The surface this nanobody covers is a patch of loops and helices where small alanine and proline side chains lie among charged ones. It belongs to a bacterial enzyme, the bifunctional 4-hydroxy-2-oxoglutarate aldolase/2-dehydro-3-deoxy-phosphogluconate aldolase. All structures and outcomes here are computed predictions, and none has been tested experimentally.

The target sequence is: MSKADILHRLRAQKVIALIRADNADNLVGCARALQAGGLGAIELTMTTPGAIEMCAKVSKELPDVLLGLGTVLDAETCKRGLAAGAKFIVTPAVRPEVIKVCNEAGVPILSGALTPTEAWTAHECGADVIKIFPAEFFGPAYIKSLKAPFPKLEFLPTGGVTPETVGDFLKAGAFATAAGSALVAPAALKSGDWAAITARAKQFVEAAAKV

The starting nanobody is: QVQLQESGGGLVMTGGSLRLSCAVSGRTLSTFDMAWFRQAPGKEREFVSGMLASDGWTYSADSVKDRFTISRDKTKNTVYLQMNSLKPEDTAVYYCAAGLSGPDTDLSDPDKADYWGQGTQVTVSS

Co-folded model of the target and the binder:
């Protein structure tokens, strides 16, 4: 799957699920529940215990899920994640060494930033999408404001994304959005309440479609 | 200064109902993810039910999700736990907890709570 194909699918998903999982079985169950609700893109955080091993297992077991790794801070971790089958990489800040690894591998890199200077720096380093984090303090208007001087940059707001806000972020010109506990409740993930996860995913898909 | 104060505990018969209240002072309720925990004698504190600050989405432990409902009243700055079909195994001290909301907040983990109430005893007699 080409880098362009992955980016196209991420944009079409409109919502990327941000997940910290306890184990691989829970991540597989969660991924299937999200797919049943219409969401097939997952960012697995490196704060997840055994995240690299989990990424390898889930990528093999669910090849149709766009599984990426988030909270990637250095080139070595990035290389391990790519070797484990990660389809995209996310950083919480501008990490030029990580962007370079992704660019050389032909894999999408969604670089964290907040300010115009950081967003532009990430762009100059070769980032494909600029993850705006934390987005909840500024809202959709901030995305619209960033798009004015940077109409060709693609933004991924993260933080504060719910069924009530996802449409506004997309209308403001976001590439897609990322949602964490508002999409996948930690208690539901831990208990394996897949029906609850599927129902919440449908709420997000329905809200995002009204754009 | 943020403070949480639980009330509404007491003795109730099996099959009965009880509503717990958690009054929040010092800050607007909507800035917090809110949760209820409970601790039975000799047991670890366990998650009961939670509510996100962002849109009021609720989630509950499997053992209670058909019987207990978390809710809030923003005008009273108060969170509630409606407890129905009570069983003797629901006997515990119930705690209200609050966490400043953020993208990684997980109030099902008690170590992520920023504020705790003093607890209120619920006893379910057979």
């Amino acid at each position: 799957m080409s880098k362009a194909d992955i980016l196209h699918r991420l944009r079409a998903q409109k919502v990327i699920a941000l997940i910290r999982a306890d184990n691989a079985d829970n991540l597989v169950g969660c991924a299937r529940a999200l797919q049943a609700g219409g969401l097939g893109a997952i960012e697995l955080t490196m704060t997840t215990p055994g995240a690299i091993e989990m990424c390898a297992k889930v990528s093999k077991e669910l090849p149709d899920v766009l599984l990426g790794l988030g909270t990637v801070l250095d080139a070595e971790t990035c290389k391990r994640g790519l070797a484990a089958g990660a389809k995209f990489i996310v950083t919480p800040a501008v990490r030029p060494e990580v962007i370079k690894v992704c660019n050389e591998a032909g894999v999408p890199i969604l670089s964290g930033a907040l300010t115009p200077t950081e967003a532009w720096t990430a762009h100059e380093c070769g980032a494909d999408v600029i993850k705006i984090f934390p987005a909840e303090f500024f809202g959709p208007a901030y995305i619209k404001s960033l798009k004015a001087p940077f109409p060709k940059l693609e933004f991924l707001p993260t933080g504060g994304v719910t069924p009530e806000t996802v449409g506004d972020f997309l209308k403001a010109g976001a590439f897609a959005t990322a949602a964490g506990s508002a999409l996948v409740a930690p208690a539901a993930l831990k208990s394996g309440d897949w029906a609850a996860i599927t129902a919440r995913a449908k709420q997000f898909v329905e809200a995002a479609a009204k754009v | 200064q943020v403070q949480l104060q639980e009330s509404g505990g007491g003795l109730v018969m099996t099959g009965g109902s009880l509503r717990l209240s958690c009054a929040v002072s010092g800050r607007t309720l909507s800035t917090f993810d809110m949760a209820w925990f409970r601790q039975a004698p000799g047991k670890e504190r366990e998650f009961v039910s939670g509510m996100l600050a962002s849109d009021g989405w609720t989630y509950s432990a499997d053992s209670v999700k058909d019987r207990f409902t978390i809710s809030r009243d923003k005008t009273k700055n108060t969170v509630y736990l409606q407890m129905n079909s009570l069983k003797p195994e629901d006997t515990a001290v119930y705690y209200c907890a609050a966490g400043l909301s953020g993208p990684d907040t997980d109030l099902s983990d008690p170590d992520k709570a920023d504020y705790w109430g003093q607890g209120t005893q619920v006893t379910v007699s057979s």

At the start, the binder's CDR2 loop meets target Thr162, Glu164, Ala182, Ala185, Ala187 and Arg200, while CDR3 reaches target Phe133, Pro186, Ala187 and Lys190. In the binder's framework, Phe47 rests on target Ala187, and Lys65 forms a salt bridge with target Asp193, which also lies near the like charge of binder Asp62. Each mutant is made from the running best, initially this design, and compared with it.

Should W57F be considered a gain-of-binding mutant?

No, it is predicted to lose binding. Binder Trp57 in CDR2 lies against target Arg200, and with phenylalanine the complex cannot be modelled with confidence. A broad indole ring is a good partner for arginine, and the smaller ring may cover too little of this surface.

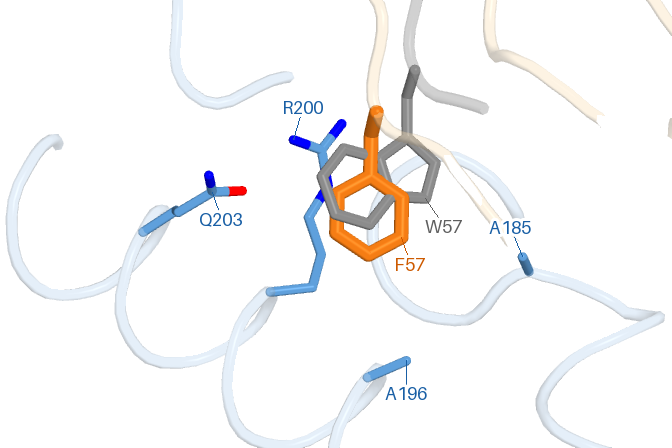
W57F is shown with the old side chain in gray, the new one in orange, and target Ala185, Ala196, Arg200 and Gln203 in blue. Dashes in these pictures mark polar contacts in a single prediction; the text follows the consensus of the predictions, so the two can differ.

What's the predicted binding outcome of Y59M?

A reduction. Binder Tyr59 in CDR2 covers target Ala185 and Ala187, whereas the methionine mutant has no reliable placement. A flat, rigid ring probably suits this low alanine surface better than a flexible chain does.

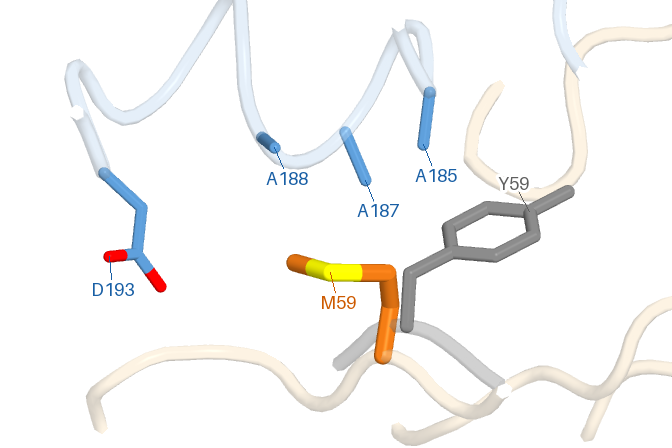
Y59M is shown with target Ala185, Ala187, Ala188 and Asp193.

How would L52P change the interaction with the target?

It is expected to weaken it. Binder Leu52 in CDR2 makes a hydrophobic contact with target Ala182, and with proline the binding arrangement becomes uncertain. Proline restricts the backbone and lacks an amide hydrogen, so it may distort the loop.

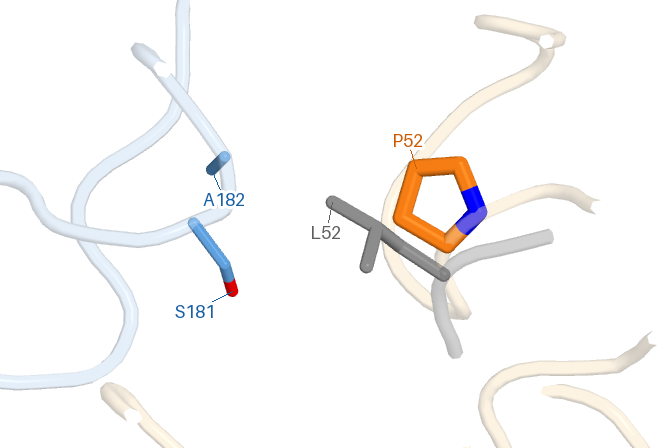
L52P is shown beside target Ser181 and Ala182.

Relative to the running best, would W57Q be expected to raise or lower binding?

Lower it, most likely. The indole of binder Trp57, which rests on target Arg200, gives way to a flexible polar amide, and no dependable complex emerges. As with phenylalanine, the loss of a broad ring face is a plausible cause.

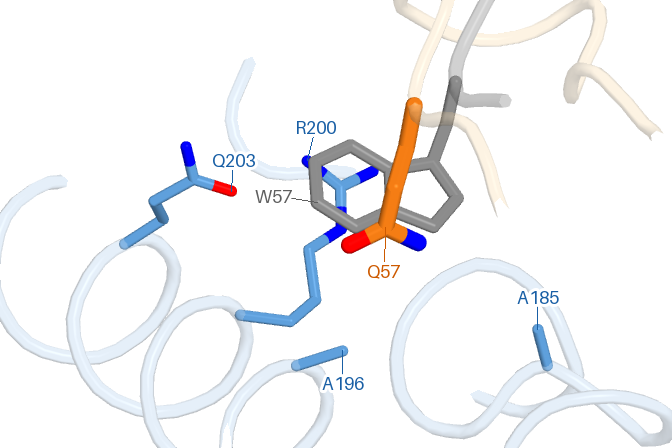
W57Q is shown with target Ala185, Ala196, Arg200 and Gln203.

Should D55Y be counted as a gain in binding?

No, the prediction is a loss. Binder Asp55 in CDR2 sits against target Thr162 and Glu164 and forms a salt bridge with target Arg200. The tyrosine mutant cannot be placed confidently, perhaps because a bulky neutral ring cannot supply that charge pairing.

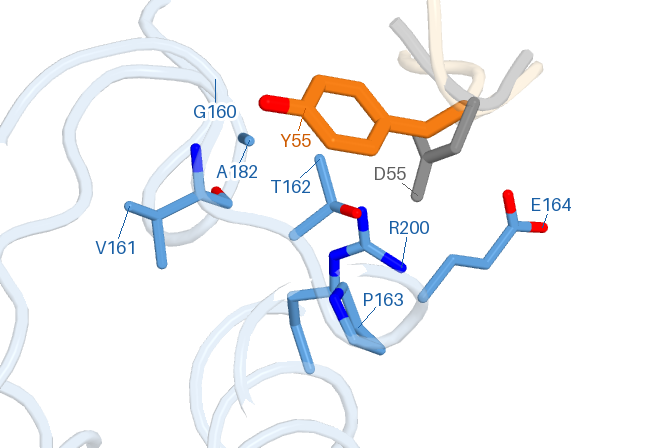
D55Y, laid onto the earlier design's pose, is shown with target residues including Thr162, Glu164 and Arg200.

What binding outcome is expected of P103G?

A reduction. Binder Pro103 in CDR3 rests on target Phe133, a favorable pairing of proline with an aromatic ring. Glycine removes that surface and loosens the backbone, and either effect could explain why the mutant has no well-defined position on the target.

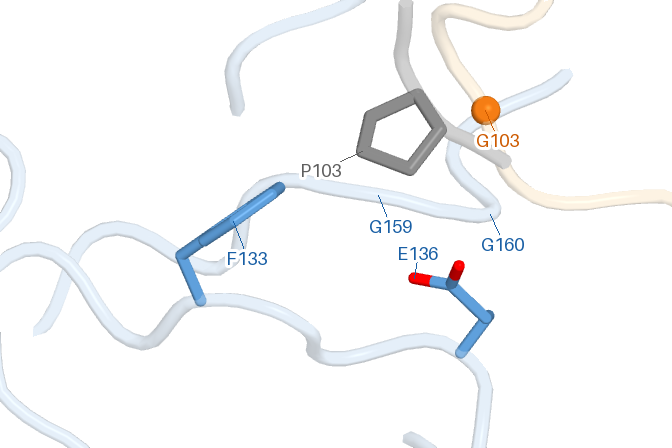
P103G is shown with target Phe133, Glu136, Gly159 and Gly160.

How would D104L change the modelled interaction?

It would strengthen it greatly. Binder Asp104 in CDR3 has no steady partner, but leucine reaches target Leu18 on a strand, and neighboring binder Thr105 gains a backbone hydrogen bond to target Ser181. Trading an unpaired charge for a hydrophobic contact appears to help the loop settle. D104L is carried forward in the running best.

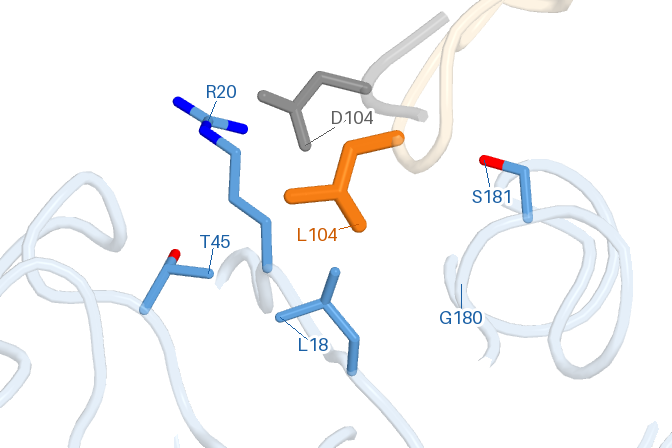
D104L is shown with target Leu18, Arg20, Thr45, Gly180 and Ser181.

Against this running best, would D55L be expected to raise or lower binding?

Lower it, most likely, and by a lot. Binder Asp55 still touches target Thr162 and Glu164 and pairs with target Arg200. Leucine removes a like charge next to Glu164, yet yields no trustworthy complex. Taken with D55Y, this suggests that the salt bridge outweighs the nearby repulsion.

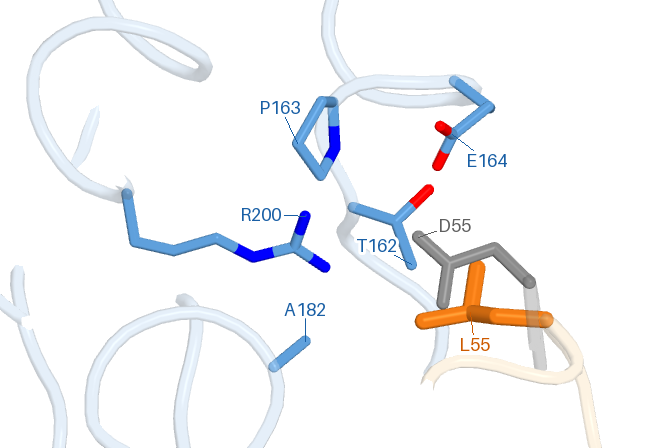
D55L is shown with target Thr162, Pro163, Glu164, Ala182 and Arg200.

With D104L in place, should W57F be considered a gain-of-binding mutant?

No, it again loses predicted binding. Binder Trp57 now spans target Ala185 and Arg200. This time the phenylalanine mutant can be placed, but its ring keeps only the Arg200 contact, which fits the idea that it covers too little.

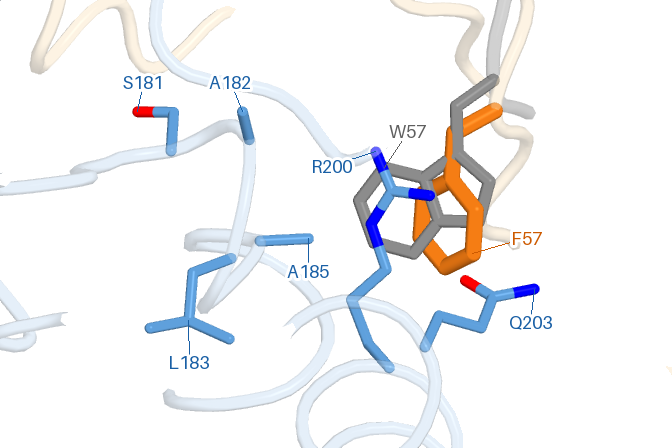
W57F is shown with target residues including Ala182, Ala185, Arg200 and Gln203.

What's the computed binding outcome of W57Y?

No meaningful shift. Like phenylalanine, tyrosine keeps target Arg200 and gives up target Ala185, so losing the alanine cannot alone explain the W57F result. The contacts do not distinguish the two, though the more electron-rich, partly polar rings of tyrosine and tryptophan may suit arginine better. The binder keeps Trp57.

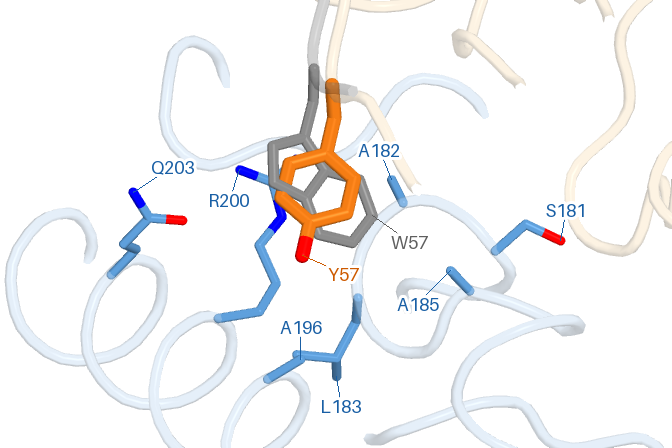
W57Y is shown with target residues including Ala185, Ala196, Arg200 and Gln203.

How would D106E change the interaction with the target?

It is predicted to weaken it severely. Binder Asp106 in CDR3 lies against target Pro186 and forms a salt bridge with target Lys190. Glutamate keeps the charge, but the mutant finds no convincing fit. The site seems to depend on side-chain length, with little room for an extra methylene.

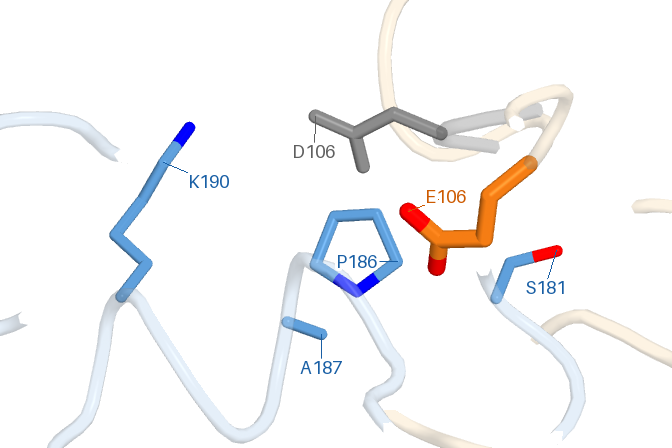
D106E is shown with target Ser181, Pro186, Ala187 and Lys190.

Would S108L be expected to raise or lower binding relative to the running best?

Lower it sharply, most likely. Binder Ser108 in CDR3 sits against target Ala187, and with leucine the binder's position is unresolved. The small serine probably fits a tight space where a branched chain would push the partners apart.

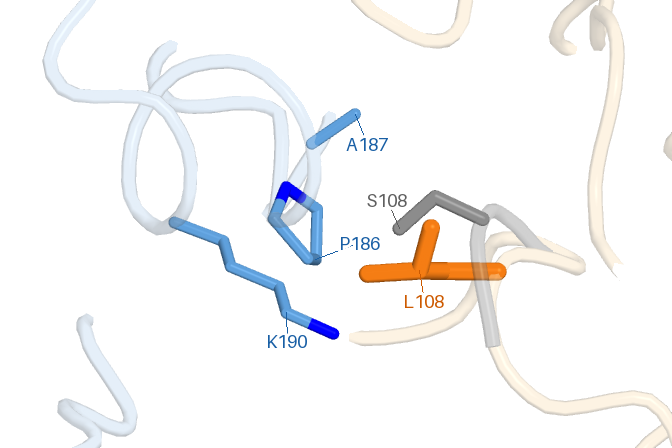
S108L is shown with target Pro186, Ala187 and Lys190.

Does L52R qualify as a gain-of-binding mutant?

No, its predicted effect is neutral. The contact made by binder position 52 moves from target Ala182 to Ser181, and binder Tyr59 gains a hydrogen bond to target Asp193. Tolerance of so different a side chain suggests that proline's problem lies in the backbone. The running best keeps Leu52.

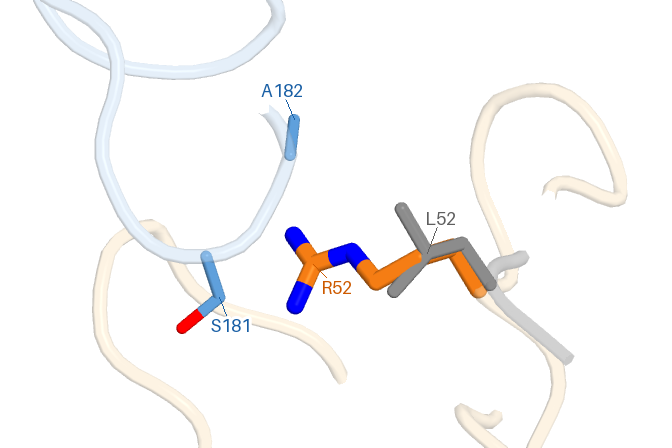
L52R is shown beside target Ser181 and Ala182.

What's the predicted binding outcome of L107F?

An improvement. Binder Leu107 in CDR3 has no steady target contact, and phenylalanine only grazes target Ala187. Elsewhere, binder Tyr59 gains a hydrogen bond to target Asp193, while binder Phe47 loses contact with Ala187. The ring may reseat the binder, but the cause is unclear, since the same hydrogen bond brings no net gain in L52R. The running best becomes D104L+L107F.

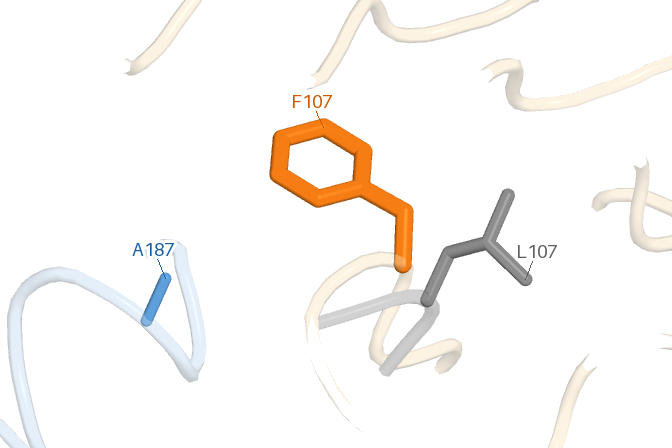
L107F is shown beside target Ala187.

How would G102D change the modelled interaction?

It likely wouldn't change it. Neither glycine nor aspartate at this CDR3 position makes a lasting contact with the target, so the added charge apparently has nothing to pair or clash with. The substitution is not kept.

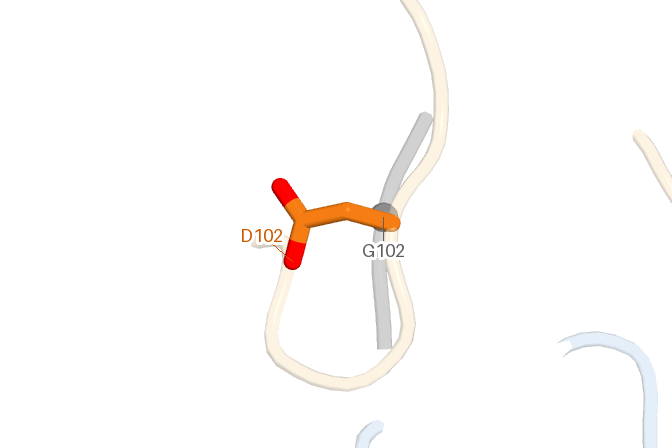
G102D is shown with no target residue close enough to be drawn.

Relative to the running best, would K112E be expected to raise or lower binding?

Raise it, most likely. Neither binder Lys112 in CDR3 nor its glutamate replacement touches the target steadily, so the contacts do not explain the gain. Longer-range attraction to a positive residue such as target Arg20 is one possibility, and a change in loop shape is another. The running best becomes D104L+L107F+K112E.

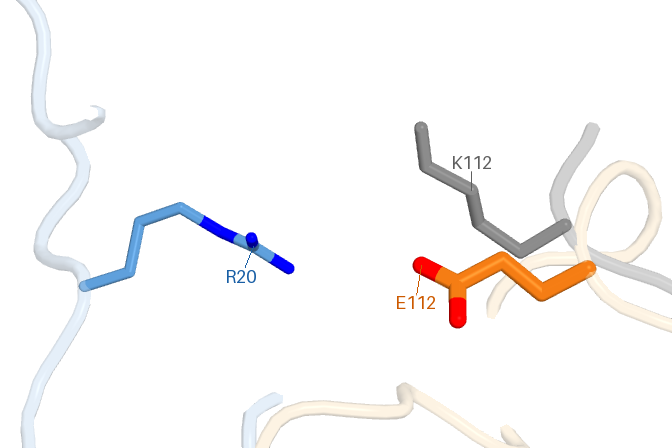
K112E is shown with target Arg20.

Should L104F be considered a gain-of-binding mutant?

No, predicted binding stays about the same. Binder Leu104 now touches target Leu18 and Arg20 and makes a backbone hydrogen bond to target Ser181. Phenylalanine extends the packing to target Ile19 and Thr45, but binder positions 104 and 105 lose their backbone bonds to Ser181 while binder Gly102 gains one. Wider packing and altered hydrogen bonding may cancel out, and the binder keeps Leu104.

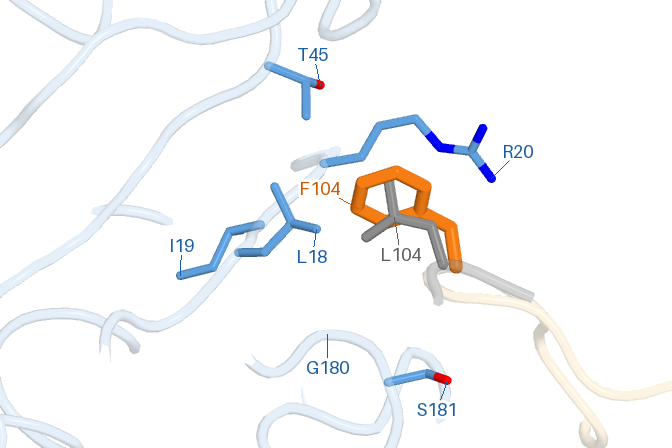
L104F is shown with target Leu18, Ile19, Arg20, Thr45, Gly180 and Ser181.

Which design is best overall?

D104L+L107F+K112E, with all its substitutions in CDR3, is predicted to bind far better than the start, and its interface is modelled with confidence. Its sequence is: QVQLQESGGGLVMTGGSLRLSCAVSGRTLSTFDMAWFRQAPGKEREFVSGMLASDGWTYSADSVKDRFTISRDKTKNTVYLQMNSLKPEDTAVYYCAAGLSGPLTDFSDPDEADYWGQGTQVTVSS

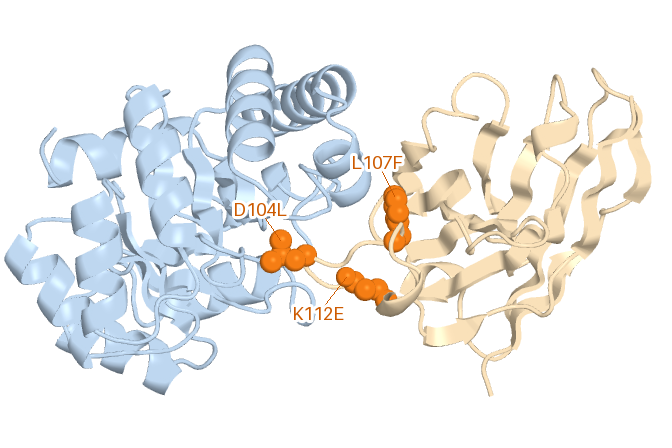
The whole final complex is shown with the target in pale blue, the binder in pale orange and the side chains that differ from the start as orange spheres.

What does this target want from a binder?

In CDR3, the predictions favor a hydrophobic side chain at position 104 against target Leu18 and Arg20, with leucine and phenylalanine about equal. Around it, binder Pro103 rests on target Phe133, and binder residues 103 to 105 make backbone hydrogen bonds to target Ser181. A short acid at binder position 106 suits target Pro186 and Lys190, and a small residue at 108 suits target Ala187. Binder Phe107 and Glu112 are also favored, despite little or no direct contact.

In CDR2, the predictions favor meeting target Arg200 with aspartate at binder position 55 and tryptophan or tyrosine at 57. They also favor keeping binder Tyr59, which in the final design lies over target Ala187, Ala188 and Ala196 and hydrogen-bonds to target Ser191 and Asp193. Binder position 52 accepts leucine or arginine.

The binder substitutions they disfavor are proline at 52, bulky neutral residues at 55, phenylalanine or glutamine at 57, methionine at 59, glycine at 103, the longer acid at 106 and leucine at 108. Every predicted gain here comes from a CDR3 position that had no steady target contact, which argues for preserving the established contacts and exploring the unengaged positions around them.